# Mutating a minibinder against a DUF3303 domain-containing protein

The target is a DUF3303 domain-containing protein from Desulfobacterales bacterium SG8_35_2.

Target sequence: MLFLCYWELNENMPSIQHMGVAKMLTEAGLFPPPGVEMIRFDKTPSNWGVTVFKADSVEAATSLIGMWRVAAPGFFKKVKMSPAMPVKESAALGAKLYKSIKEAEAQMKQKEAAPAK

Starting binder sequence: SPANVFPVLARAFRLARKHGDFRGAFRIIDRLRRRVGDRHPQLARSTRFARAVLRQAYRRWARRNGLRPS

A model of the two together, with the target as the first chain:
């Protein structure tokens, strides 16, 4: 399952500490957690970033973010994470749904045209 | 310096995981906990977290090597 995560680092925590937490979690063998495939892990100069990943479960996805909160309380100022679908897959699903609606509409028109007897 | 807590914790984990030196890793963390004390509550929590993680890593290592973890 694909997830998108937007995060903002807490500016009350010095930048050197942000990097230190990342190194600690990596050296501890905690990051990334089991059941997670990292796709993107991008930080901007403005202390926010995005993580794009696949996770086998909500628990695995939650662990990816939660380990930072547990390891370093106050690490994040804001986190917004959600399952997501690639735009191409969303478009394909939309086309399939539209076709199904058109078939159902055609069947309803056939029933409406049929003599009531 | 409070800014150096996490790099020191990372070094402790490297000693344990890369070099098998769990005793040295615990000494590093325990010295750091004493230095942080109650002056920096959030860093104290981070240090306690790190120690708990190291203890679980040690217990797994001890079991793999036929030892009784304490």
């Amino acid at each position: 399952m694909l997830f998108l995560c937007y995060w903002e680092l807490n500016e009350n925590m010095p930048s050197i500490q942000h990097m230190g937490v990342a190194k600690m979690l990596t050296e501890a063998g905690l990051f990334p957690p089991p059941g997670v495939e990292m796709i993107r892990f991008d930080k901007t100069p403005s202390n926010w970033g995005v993580t794009v990943f696949k996770a086998d479960s909500v628990e695995a996805a939650t662990s990816l973010i939660g380990m930072w909160r547990v390891a370093a309380p106050g690490f994040f100022k804001k986190v917004k994470m959600s399952p997501a679908m690639p735009v191409k897959e969303s478009a394909a699903l939309g086309a399939k749904l539209y076709k199904s609606i058109k078939e159902a509409e055609a069947q309803m028109k056939q029933k409406e045209a049929a003599p009531a007897k | 310096s409070p800014a150096n807590v996490f790099p020191v914790l990372a070094r402790a984990f490297r000693l344990a995981r890369k070099h098998g030196d769990f005793r040295g890793a615990f000494r590093i963390i325990d010295r750091l906990r004493r230095r942080v004390g109650d002056r920096h509550p959030q860093l104290a929590r981070s240090t306690r977290f790190a120690r708990a993680v190291l203890r679980q890593a040690y217990r797994r290592w001890a079991r793999r090597n036929g030892l009784r973890p304490s």

All structures and binding effects described here are computed predictions, not laboratory measurements.

## Design 1: K18P

K18P is expected to reduce affinity relative to the starting binder. K18, in the binder's first helix, only grazes target E27, and proline makes no lasting contact. With so little contact to lose, the likelier cost is proline's disruption of helical hydrogen bonding.

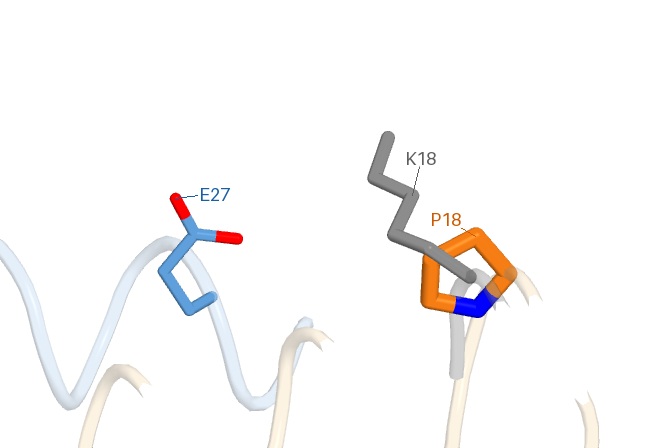
K18P near target E27, with the old side chain gray, the new one orange and target residues blue. Here and below, any dashes link polar atoms that lie close in one sampled model; some don't hold up in repeat predictions, and the text doesn't count them.

## Design 2: F6Y

With F6Y, the binder is predicted to bind more tightly. Either ring at this helix 1 position lies against target Q17, G20, V21, M24 and A72, so the added hydroxyl has no evident new partner. Elsewhere, binder R14 gains a salt bridge to target E27 but also approaches the like-charged K23. These contacts do not clearly explain the gain. Design 2 becomes the running best.

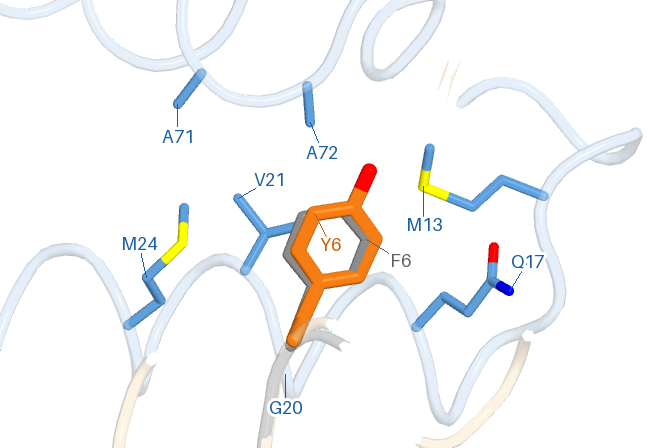
F6Y among target Q17, G20, V21, M24 and A72.

## Design 3: F13M

F13M is expected to reduce affinity sharply. In helix 1, F13 covers target M24, E27 and A28. Methionine reaches E27 and A28 but loses M24, while binder A10 loses target E27. A flexible chain probably covers this surface less well than a broad ring.

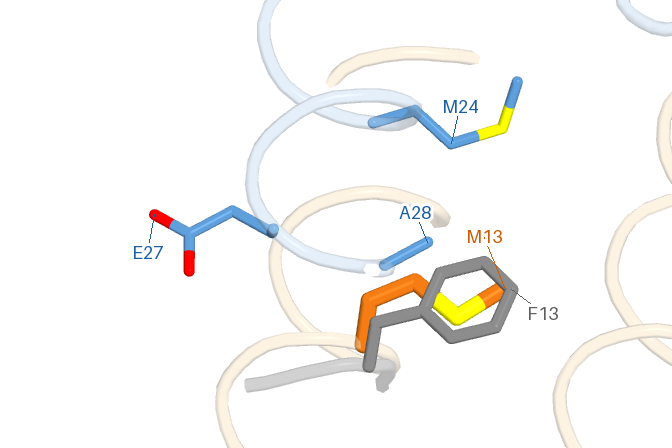
F13M beside target M24, E27 and A28.

## Design 4: A3V, L9H, A10M

This design combines A3V, L9H and A10M and is predicted to bind much more weakly. No reliable binding arrangement emerges. In the running best, loop residue A3 skims target I16 and Q17, L9 rests on M24, and A10 fits against K23, M24 and E27. Polar histidine or bulky methionine could upset that fit, but the effects cannot be separated.

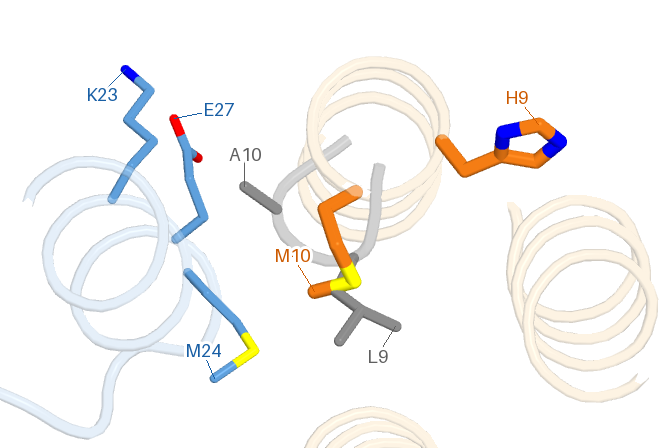
A10M and L9H laid onto the earlier pose, near target K23, M24 and E27.

## Design 5: R17Q, R45K, V53A

Together, R17Q, R45K and V53A are expected to reduce affinity greatly. Binder R17 hydrogen-bonds to the backbone of target E27 and leans on A28; glutamine instead bonds to A28's backbone. In helix 3, K45 preserves the contact with target P73, but A53 hardly reaches L30, which valine covered. Lost nonpolar packing is a plausible contributor.

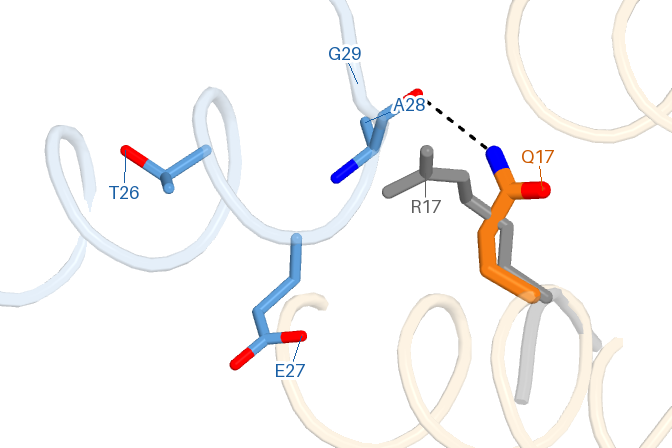
R17Q beside target E27 and A28.

## Design 6: A3D

A3D leaves predicted affinity essentially unchanged. Alanine brushes target I16 and Q17, and aspartate brushes only Q17. This loop position seems peripheral enough to tolerate a charge. Design 2 remains the running best.

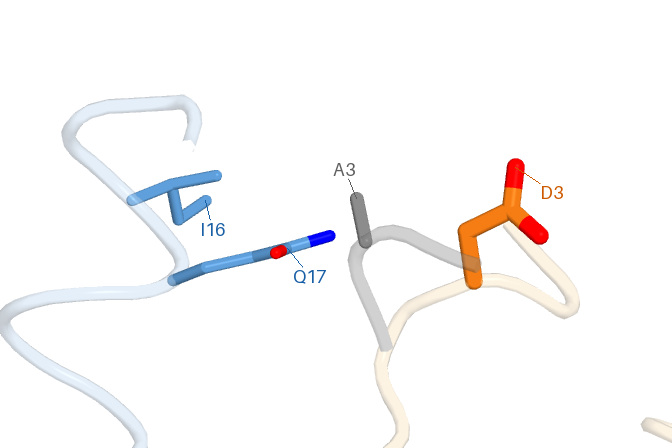
A3D near target I16 and Q17.

## Design 7: Y6R, A10G

The binder carrying Y6R and A10G is predicted to bind far more weakly, and its placement becomes uncertain. Arginine puts a charge where the ring lay against target G20, V21 and M24. Glycine removes the methyl group facing target K23, M24 and E27 and tends to loosen helices. Either could be costly.

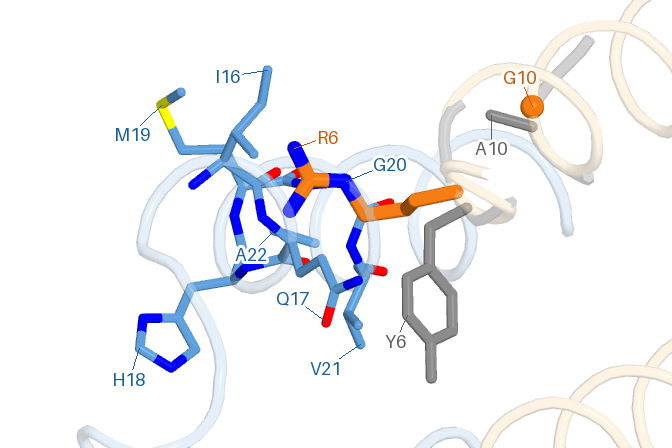
Y6R and A10G laid onto the earlier pose, with target I16 through A22.

## Design 8: L9W, R17Q, Q42F

L9W, R17Q and Q42F are expected to reduce affinity substantially. No dependable complex is modelled, so only the old contacts offer clues. Tryptophan may crowd target M24, glutamine shortens the reach toward E27, and phenylalanine cannot make binder Q42's side-chain hydrogen bond to the backbone of target P73.

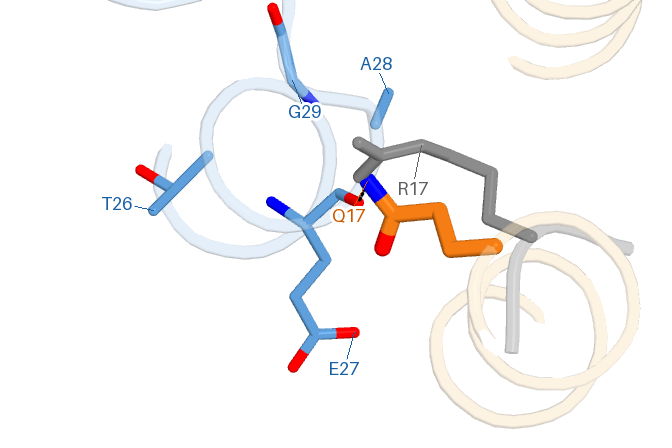
R17Q with target T26 through G29.

## Design 9: P2L, A3D, A57Q

The combination of P2L, A3D and A57Q is expected to enhance affinity. Binder P2 had a backbone hydrogen bond to target Q17, whereas L2 and D3 only skim that residue. In helix 3, A57 had no stable contact, and the longer glutamine hydrogen-bonds to the backbone of target A28. Since A3D alone was neutral, this bond is an appealing explanation, though P2L may contribute. All three mutations enter the running best.

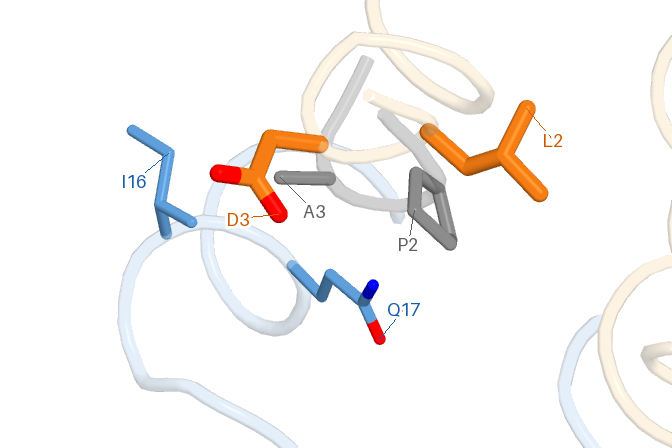
P2L and A3D near target I16 and Q17.

## Design 10: Y6F

Reverting with Y6F makes little difference to predicted affinity. The ring keeps its target neighbours, while binder P7 settles against target G20 and binder Q42 loses its hydrogen bond to P73. Despite the gain in design 2, the hydroxyl appears dispensable in this background. The running best keeps Y6.

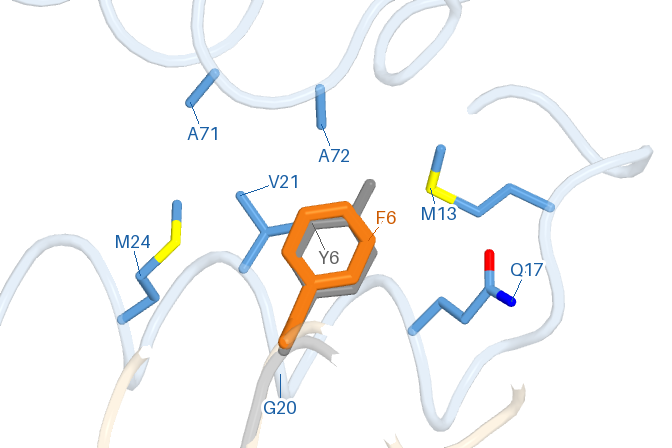
Y6F among target Q17, G20, V21, M24 and A72.

## Design 11: A10Q, F13E

With A10Q and F13E, the design is predicted to bind much more weakly. It cannot be placed with confidence. Both original residues lie against target M24 and E27, so the mutations replace nonpolar packing with polar groups. Glutamate may also be repelled by E27.

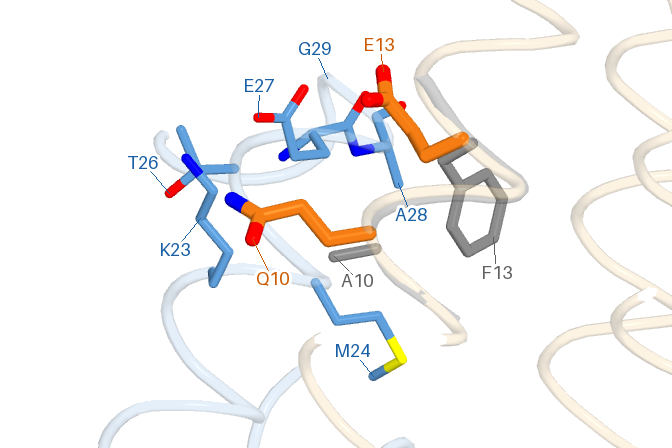
F13E and A10Q laid onto the earlier pose, near target K23, M24, E27 and A28.

## Design 12: A10K, F13I, R14N

A10K, F13I and R14N are expected to reduce affinity steeply. Again, no convincing complex forms in the model. Lysine brings bulk and positive charge near target K23, isoleucine offers M24 less surface than the ring did, and asparagine cannot reproduce binder R14's salt bridge to target E27. Their individual costs are unknown.

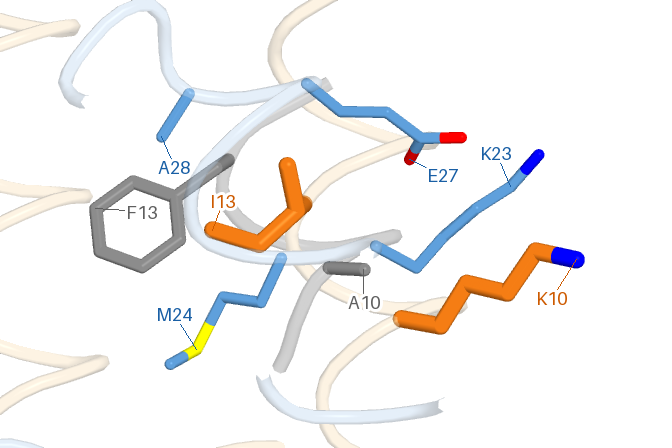
A10K and F13I near target K23, M24, E27 and A28.

## Design 13: Q42D, S46I, Q57R

Helix 3 receives Q42D, S46I and Q57R, and the binder is predicted to bind far more weakly. D42 loses the packing and hydrogen bond to target P73. I46 touches target A71 but lacks the hydroxyl with which serine bonded to its backbone. R57 keeps the bond to target A28. Binder Y6 gains a hydrogen bond to A71, which apparently does not compensate.

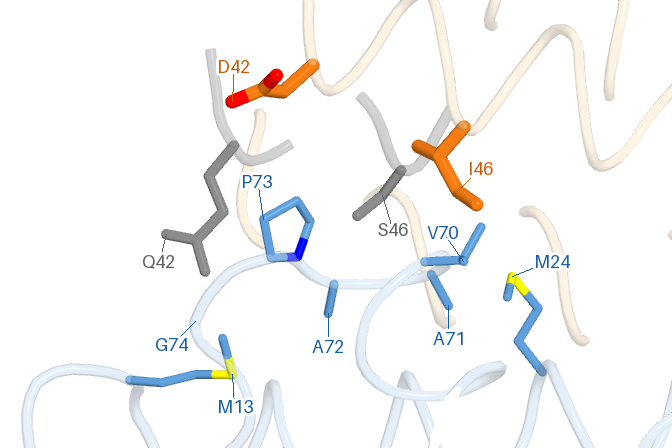
S46I and Q42D beside target V70 through G74.

## Design 14: Q42D, S46I, A50F

Q42D and S46I, now joined by A50F, are expected to reduce affinity heavily. The same hydrogen bonds to target P73 and A71 disappear. A50 scarcely reached target M24, while F50 presses against M24, L25 and A71. However, binder F13 and F49 both lose M24, suggesting that the new ring displaces existing packing. The shared Q42D and S46I prevent judging A50F alone.

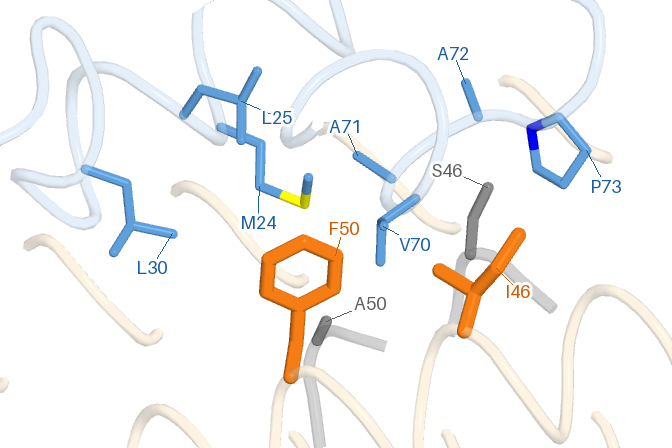
A50F and S46I near target M24, L25, A71 and P73.

## Design 15: Y6F, P7F

Pairing Y6F with P7F gives a binder that is predicted to bind more tightly. Position 6 keeps its contacts. In helix 1, P7 only grazed target G20, but F7 spreads across I16, M19, G20 and K23, and binder D3 now rests on I16.

Because Y6F alone was neutral in this background, P7F probably supplies the gain. Target G20 has no side chain, which plausibly leaves room for a ring to lie against the helix and bury neighbouring nonpolar surface. Both mutations join the running best.

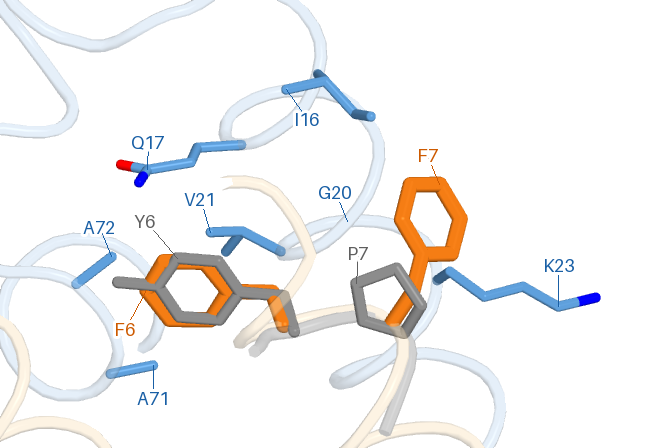
Y6F and P7F against target I16, Q17, G20, V21 and K23.

## Design 16: F13I, F49P

F13I with F49P is expected to reduce affinity drastically, leaving no trustworthy pose. The mutations remove rings from both contacting helices: F13 covered target M24, E27 and A28, and F49 covered M24, L30, V70 and A71. Proline may additionally distort helix 3.

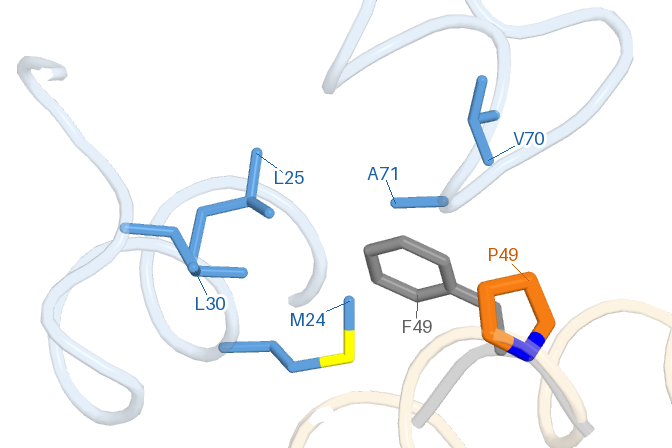
F49P laid onto the earlier pose, near target M24, L30, V70 and A71.

## Design 17: N4V, F6H, F13W

The design with N4V, F6H and F13W is predicted to bind much more weakly. Its position on the target is unresolved. Loop residue N4 had little contact beyond a brush with target I16, so the ring substitutions are likelier causes. Histidine may be too polar beside target V21 and M24, and tryptophan too large at position 13.

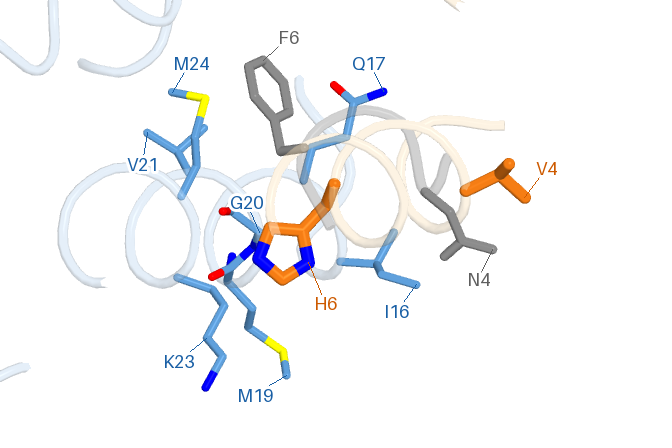
F6H and N4V laid onto the earlier pose, near target I16, Q17, G20, V21 and M24.

## The final design

Design 15 is the overall best and is predicted to bind much more tightly than the start, with a confidently modelled interface. It carries P2L, A3D, P7F and A57Q, with position 6 back to phenylalanine.

Final binder sequence: SLDNVFFVLARAFRLARKHGDFRGAFRIIDRLRRRVGDRHPQLARSTRFARAVLRQQYRRWARRNGLRPS

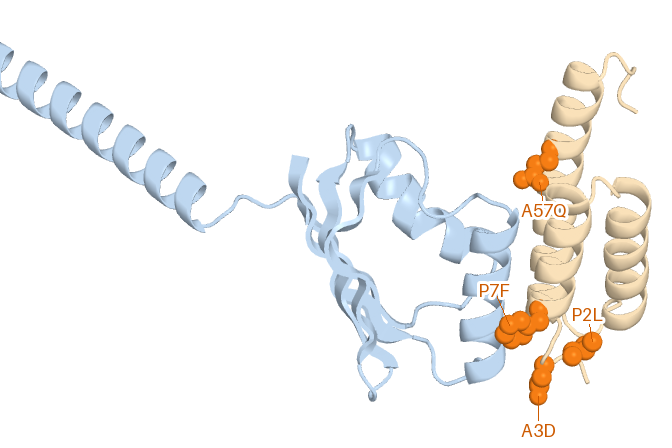
The final complex, with the target pale blue, the binder pale orange and side chains that differ from the start as orange spheres.

## What this target wants from a binder

The predictions favor broad nonpolar coverage of the target helix from I16 to A28, especially around G20 and M24. On binder helix 1, that means phenylalanine or tyrosine at 6 and phenylalanine at 7 and 13, with L9 and a small A10 between them. On helix 3, F49 and V53 extend the coverage to target L30, with F49 also reaching V70 and A71.

Around this core, the favored designs place polar side chains against the target's backbone: binder R17 at E27 and A28, S46 at A71, and Q57 at A28. Binder R14 lies against target E27, and Q42 and R45 against P73. Loop position 3 tolerates a charge.

The predictions argue against proline in the middle of the contacting helices, replacing F13, charged or strongly polar residues in the core, enlarging A10, and giving up the polar contacts at 42 and 46. Only K18P and F13M were unfavorable as single mutations, so the other cautions are inferences from combinations.